Client: Which surface of the target does the binder cover?

Consultant: A mostly helical patch near the C-terminus, edged by strand and loop residues, where hydrophobic and charged side chains mix. The target is an ATP synthase F1 complex delta/epsilon subunit N-terminal domain-containing protein from Candidatus Midichloriaceae. Structures and outcomes here are all computed, with a prediction rather than an experiment deciding each verdict.

Client: The target sequence is: MNKKKISLKIITPEGIVNDTQEFKISLHAELGDFELLPDHENYISLLKEGVVSIYKNGSFIPYFIISKSFLRFDNSLNACEIVSDYAIDILEVEKLENDHINEIISNSQYEDEKSFYKFISQYLLQ

The starting nanobody, numbered sequentially along its chain, is: QVQLVESGGGLVQVGGSLRLSCVVSGSVDKIRPMGWYRQAPGKRREMVADIARHGYTDYAGSVKGRFTISRDNAKKTSYLQMNNVKPEDTGVYYCRLIYADGYWGQGTQVTVSS

What happens with the nanobody's glycine 55 to histidine, tyrosine 56 to proline and tyrosine 99 to leucine?

Consultant: This mutant comes out behind the start in the prediction, with no reliable binding pose. Binder Tyr56 originally rests on target Tyr63, Ile90 and Leu91, which proline probably cannot cover, though any of the replacements could contribute.

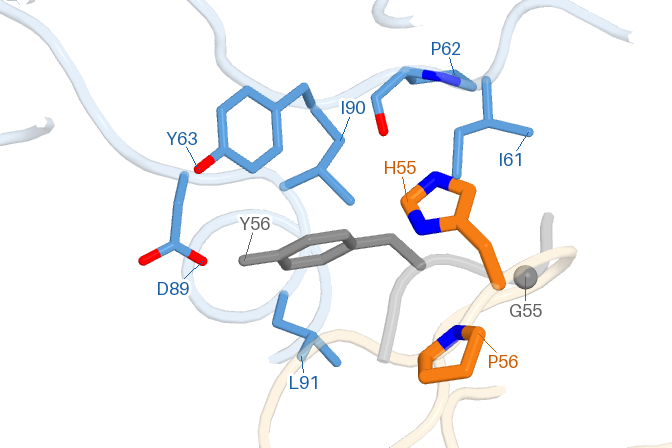
Tyrosine 56 to proline and glycine 55 to histidine, overlaid on the earlier pose near target Tyr63 and Ile90, with old side chains gray, new ones orange and target residues blue. Each close-up shows one of several predicted models, with close polar atoms joined by dashes; the text counts only contacts that most of the models share.

Client: And lysine 30 to arginine?

Consultant: That is expected to enhance affinity greatly, making it the best design so far. In CDR1, Lys30 hydrogen-bonds to the backbone of target Leu124. Arginine instead lies against Leu124 and bonds to target Leu96's backbone, while binder Arg32 gains a salt bridge with target Glu97. Its longer reach and flat guanidinium group plausibly allow both packing and bonding.

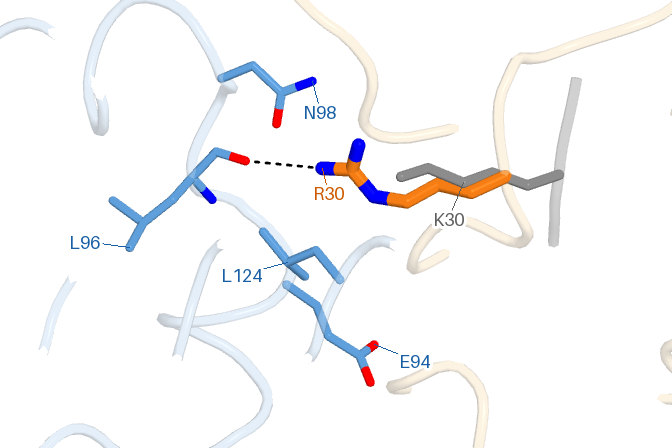
Lysine 30 to arginine, beside target Leu96 and Leu124.

Client: What about proline 33 to leucine, tyrosine 56 to lysine and alanine 100 to glutamate?

Consultant: Together they are predicted to be very harmful, and the binder cannot be placed confidently. Leucine may crowd target Glu94, where Pro33 sits, and glutamate may repel target Glu97, which Ala100's backbone bonds to. No replacement can be singled out.

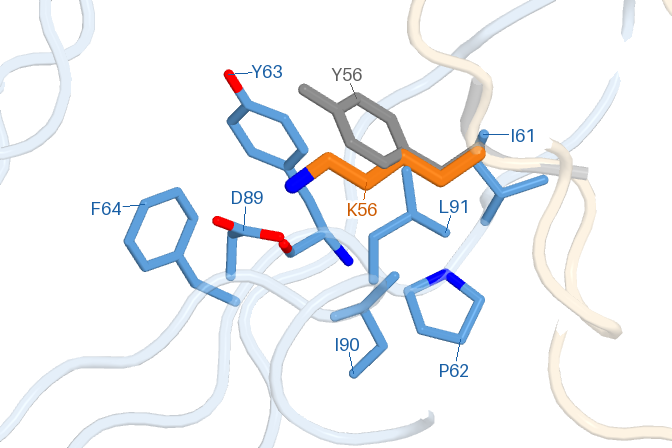
Tyrosine 56 to lysine, overlaid on the earlier pose near target Tyr63, Asp89 and Ile90.

Client: Isoleucine 51 to valine, histidine 54 to tyrosine and tyrosine 56 to lysine?

Consultant: This mutant comes out ahead in the prediction, and all three CDR2 replacements carry forward. Lys56 gives up target Leu91 but keeps Tyr63 and Ile90 and adds a salt bridge with Asp89. Tyr54 still lies on target Pro62, and position 51 still only grazes target Leu91. The charge pair is a plausible but unisolated cause.

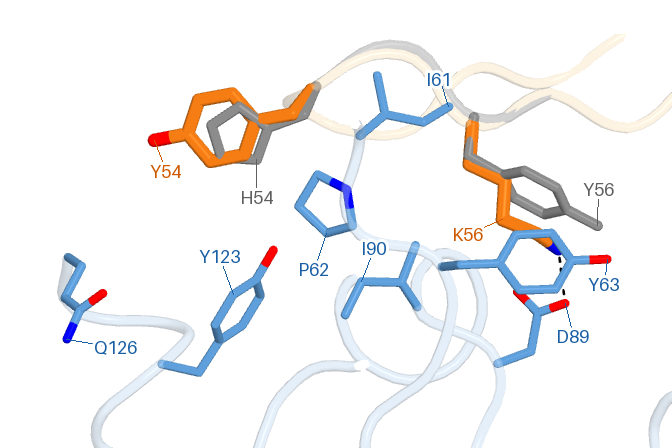
Tyrosine 56 to lysine and histidine 54 to tyrosine, near target Pro62, Tyr63 and Asp89.

Client: Tyrosine 54 to leucine, lysine 56 to arginine and alanine 100 to glycine?

Consultant: The set is predicted to be helpful and becomes the best design so far. Arg56 retains target Tyr63 and the Asp89 salt bridge, trading Ile90 for Leu91. Leu54 keeps target Pro62, and Gly100 keeps the backbone bond to target Glu97 without the packing. Binder Arg30 gains a bond to target Glu94's backbone, while binder Arg53 loses those to target Tyr123 and Gln126. The credit cannot be divided.

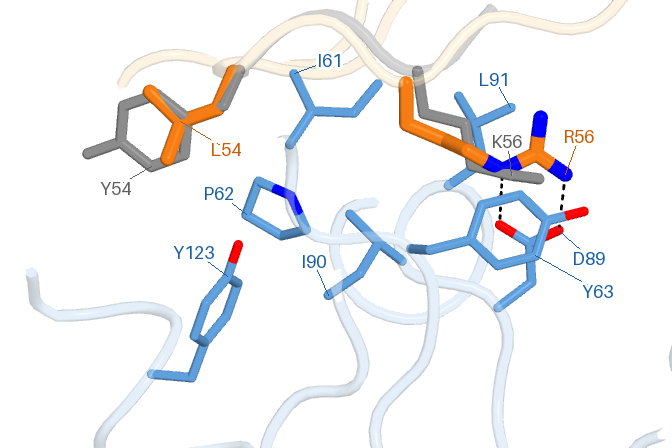
Lysine 56 to arginine and tyrosine 54 to leucine, near target Pro62, Asp89 and Leu91.

Client: What does alanine 52 to aspartate do?

Consultant: It is expected to reduce affinity sharply, leaving no trustworthy pose. Ala52 nestles against target Leu91, where a larger, charged group probably fits poorly and loses water without finding a partner.

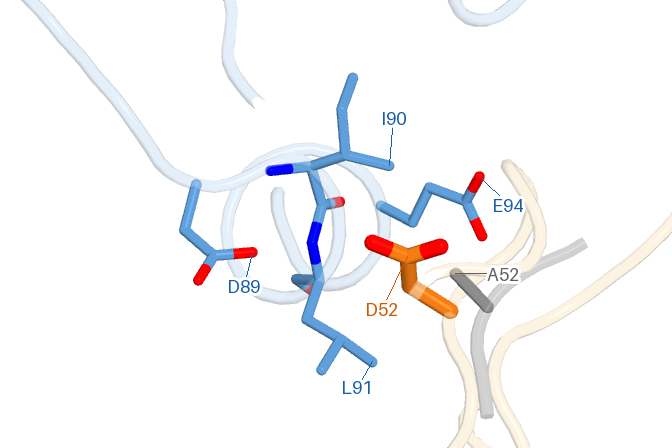
Alanine 52 to aspartate, overlaid on the earlier pose near target Leu91 and Glu94.

Client: Proline 33 to phenylalanine, arginine 53 to aspartate and arginine 56 to lysine?

Consultant: This combination falls far behind in the prediction, and its placement is uncertain. Pro33 and Arg53 both meet target Glu94, so a bulky ring or a like charge there could be responsible. Lys56 is less suspect, having already paired with target Asp89.

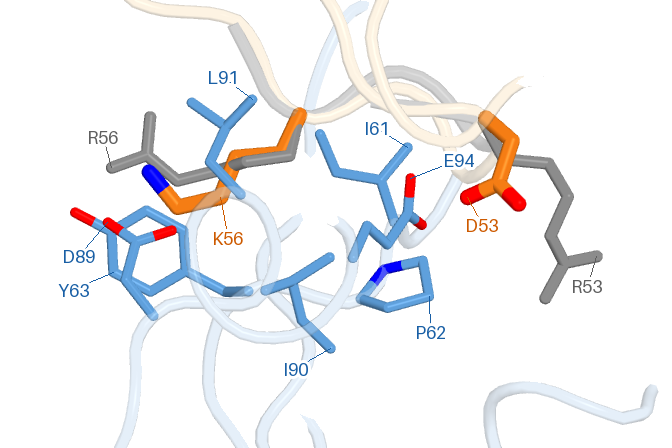
Arginine 56 to lysine and arginine 53 to aspartate, overlaid on the earlier pose near target Asp89 and Glu94.

Client: Aspartate 29 to serine, arginine 30 to lysine and leucine 54 to tyrosine?

Consultant: These are predicted to be strongly harmful, with no dependable pose. Asp29 has no steady contact here, and Tyr54 is tolerated earlier. That casts suspicion on losing Arg30's bonds to the backbone of target Glu94 and Leu96, without proving it.

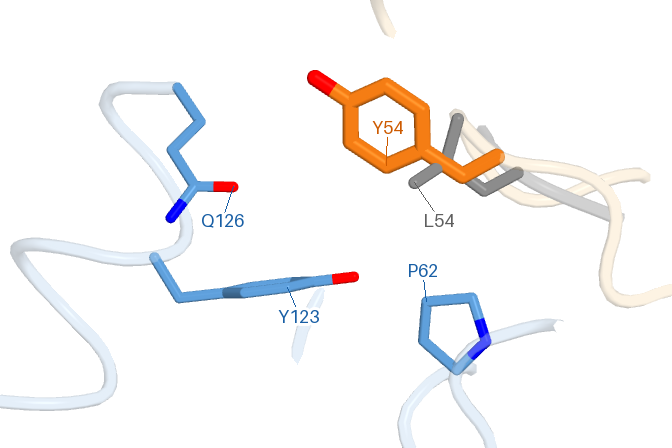
Leucine 54 to tyrosine, near target Pro62, Tyr123 and Gln126.

Client: Aspartate 50 to glutamine, valine 51 to leucine and arginine 56 to lysine?

Consultant: A large drop in affinity is expected, and no convincing pose emerges. Asp50 touches target Leu91 and forms a salt bridge with Lys95, which neutral glutamine cannot reproduce. The other replacements, also beside target Leu91, may matter too.

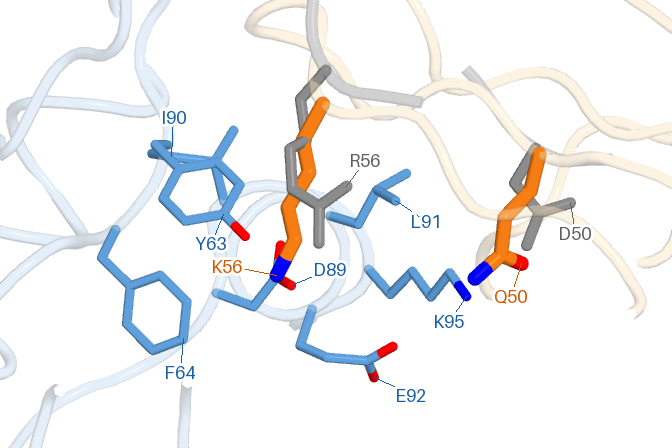
Arginine 56 to lysine and aspartate 50 to glutamine, overlaid on the earlier pose near target Asp89, Leu91 and Lys95.

Client: How does arginine 53 to tyrosine fare?

Consultant: It comes out ahead in the prediction and is carried forward. Position 53 keeps its backbone bond to target Glu94, so the benefit may be indirect. Binder Asp29 and Arg30 gain hydrogen bonds to target Asn98, and binder Ile31 settles against Glu94, although binder Arg32 and Gly100 lose their bonds to target Glu97.

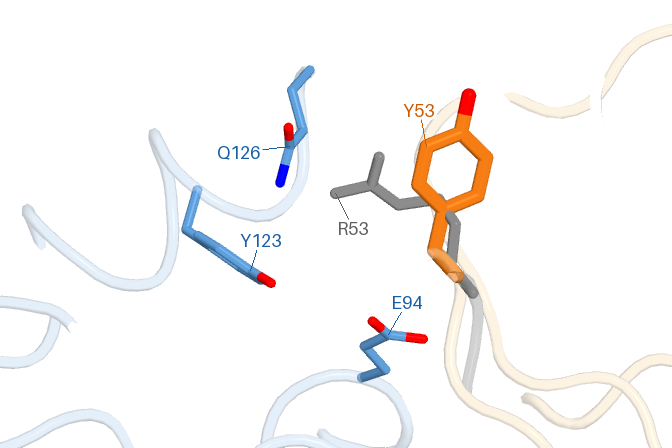
Arginine 53 to tyrosine, beside target Glu94, Tyr123 and Gln126.

Client: And proline 33 to leucine by itself?

Consultant: It is predicted to be very harmful. Pro33 now fits against target Leu91, Glu94 and Lys95. Leucine adds a backbone bond to Glu94 but packs only against Lys95. Binder Arg30 shifts from target Glu94 and Leu96 to Leu125 and Gln126, suggesting that proline holds CDR1 in position.

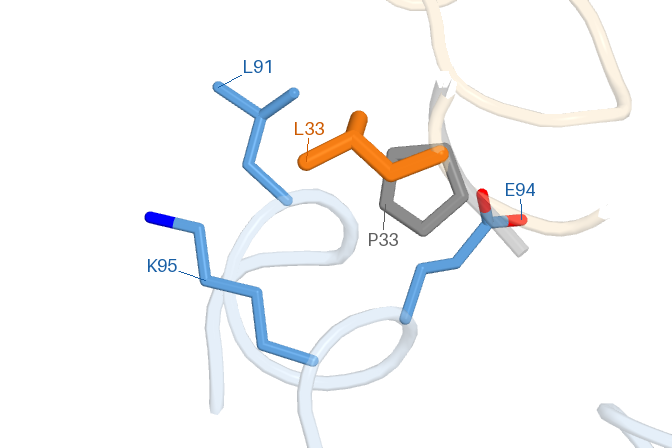
Proline 33 to leucine, beside target Leu91, Glu94 and Lys95.

Client: Leucine 54 to phenylalanine, arginine 56 to tyrosine and tyrosine 99 to phenylalanine?

Consultant: The prediction puts this mutant far behind, without a credible pose. Tyrosine cannot replace Arg56's salt bridge with target Asp89. Leu54's contact with target Pro62 and Tyr99's with target Glu97 and Asn98 are also at stake, so the cause is unresolved.

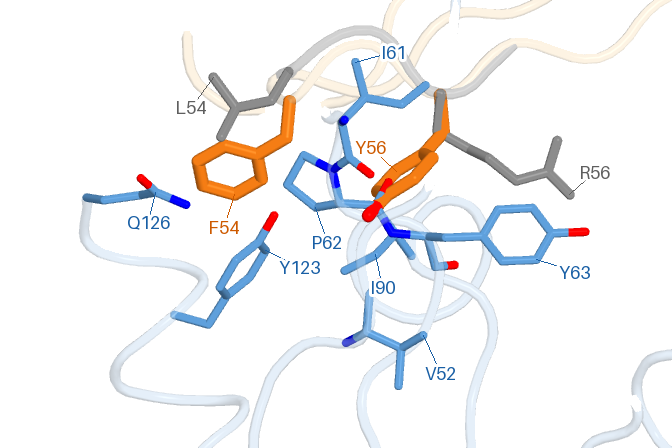
Arginine 56 to tyrosine and leucine 54 to phenylalanine, overlaid on the earlier pose near target Pro62 and Tyr63.

Client: What about proline 33 to alanine?

Consultant: Affinity is expected to fall. Alanine bonds to target Glu94 through its backbone but loses proline's packing, and binder Arg30 again releases target Glu94 and Leu96. Since smaller and larger side chains both suffer, proline's shape and rigidity probably matter.

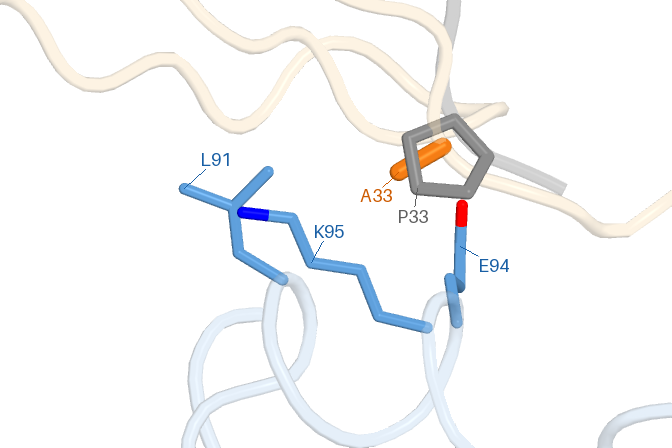
Proline 33 to alanine, beside target Leu91, Glu94 and Lys95.

Client: Arginine 32 to lysine?

Consultant: That is predicted to be harmful. Either side chain only brushes target Glu94, so direct contacts do not explain it. Elsewhere, binder Asp29 loses target Asn98, while binder Gly100 regains its bond to target Glu97.

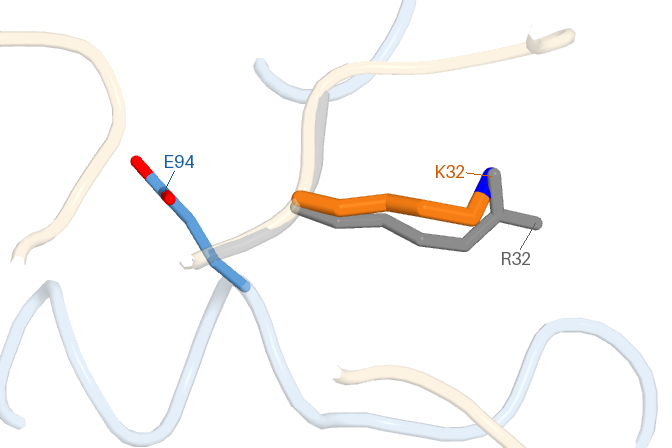
Arginine 32 to lysine, near target Glu94.

Client: Aspartate 29 to leucine, aspartate 50 to leucine and tyrosine 99 to aspartate?

Consultant: They are predicted to be harmless, roughly tying with the best design so far, which stays. Position 29 loses target Asn98, position 50 loses its salt bridge with target Lys95, and Asp99 sits near the like charge of target Glu97. Binder Arg30 also loses hydrogen bonds, though Gly100 regains one. These contacts do not explain the tie.

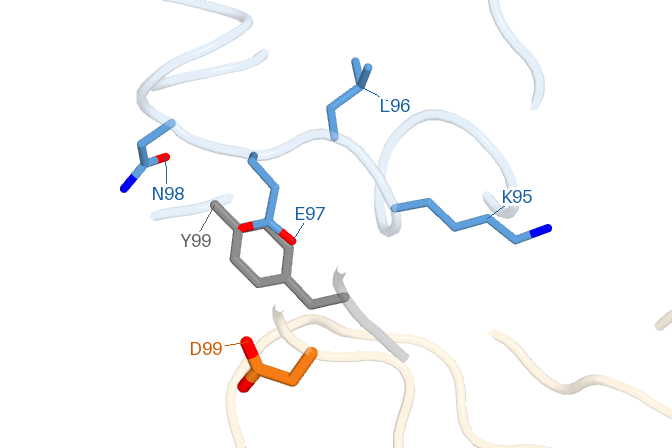
Tyrosine 99 to aspartate, near target Glu97 and Asn98.

Client: Isoleucine 31 to glycine, leucine 54 to proline and glycine 100 to arginine?

Consultant: They are expected to reduce affinity greatly, and the pose becomes unreliable. Ile31 lies against target Glu94, Tyr123, Leu124 and Gln126, with a backbone bond to Leu124. Glycine removes that side chain, although proline could also distort CDR2 and arginine could crowd CDR3.

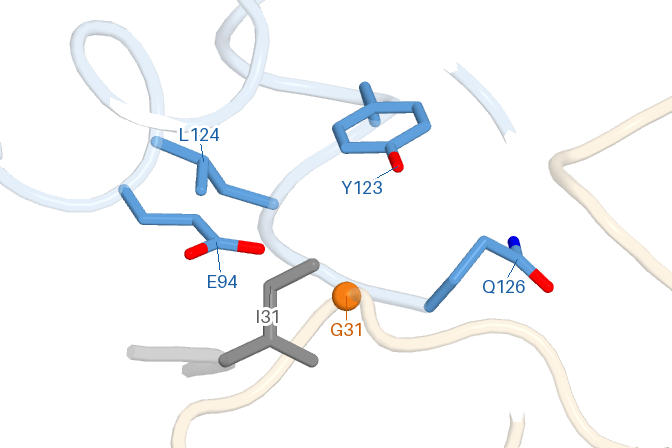
Isoleucine 31 to glycine, near target Glu94, Tyr123, Leu124 and Gln126.

Client: Alanine 52 to proline?

Consultant: It comes out far behind in the prediction, with no clear placement. Proline is uncharged, so together with the aspartate result this suggests that the spot against target Leu91 tolerates little extra bulk or backbone strain.

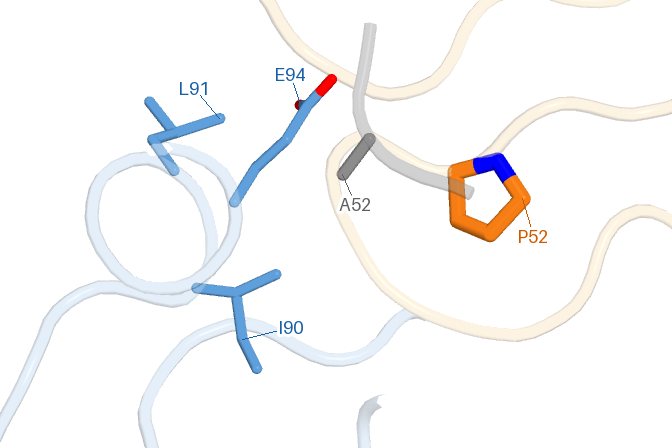
Alanine 52 to proline, overlaid on the earlier pose near target Ile90, Leu91 and Glu94.

Client: Proline 33 to alanine, tyrosine 53 to arginine and leucine 54 to tyrosine?

Consultant: This mutant is expected to reduce affinity. Arg53 bonds to the backbones of target Tyr123 and Gln126, and Tyr54 touches target Tyr123 as well as Pro62. However, proline's packing disappears and binder Arg30 releases target Glu94 and Leu96, as with Ala33 alone.

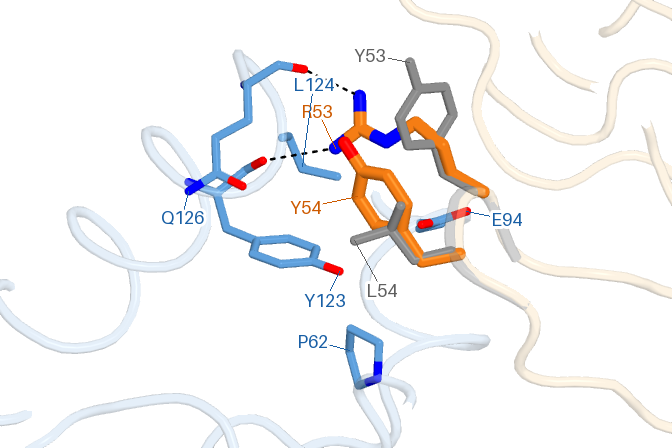
Leucine 54 to tyrosine and tyrosine 53 to arginine, near target Pro62, Glu94, Tyr123 and Gln126.

Client: Which design is best overall?

Consultant: The one carrying Arg30, Val51, Tyr53, Leu54, Arg56 and Gly100, predicted to be far ahead of the start with a confident interface: QVQLVESGGGLVQVGGSLRLSCVVSGSVDRIRPMGWYRQAPGKRREMVADVAYLGRTDYAGSVKGRFTISRDNAKKTSYLQMNNVKPEDTGVYYCRLIYGDGYWGQGTQVTVSS

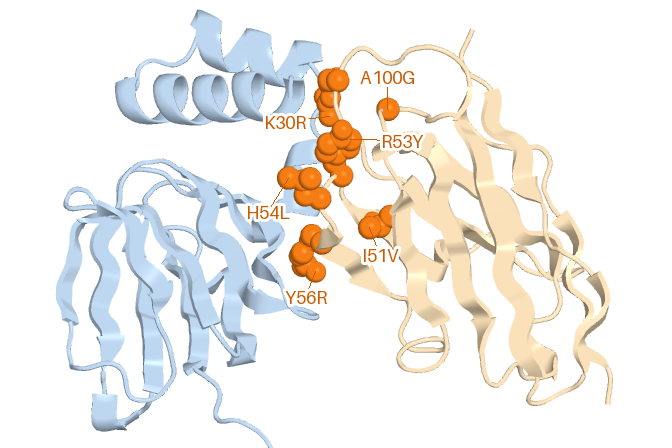
The final complex, with the target pale blue, the binder pale orange and side chains that differ from the start as orange spheres.

Client: So what does this target want from a binder?

Consultant: In CDR1, the predictions favor Arg30 reaching target Glu94, Leu96 and Asn98, hydrophobic Ile31 against target Tyr123 and Leu124, arginine over lysine at 32, and rigid Pro33 against the target helix. In CDR2, they favor small Ala52 against target Leu91 and tyrosine over arginine at 53. Leu54 on target Pro62 and a long, positive side chain at 56 pairing with target Asp89 are also favored, though only within combinations. Binder Asp29, Asp50 and Tyr99 make contacts but appear replaceable together. The predictions argue most clearly against replacing Pro33 or putting aspartate or proline at 52.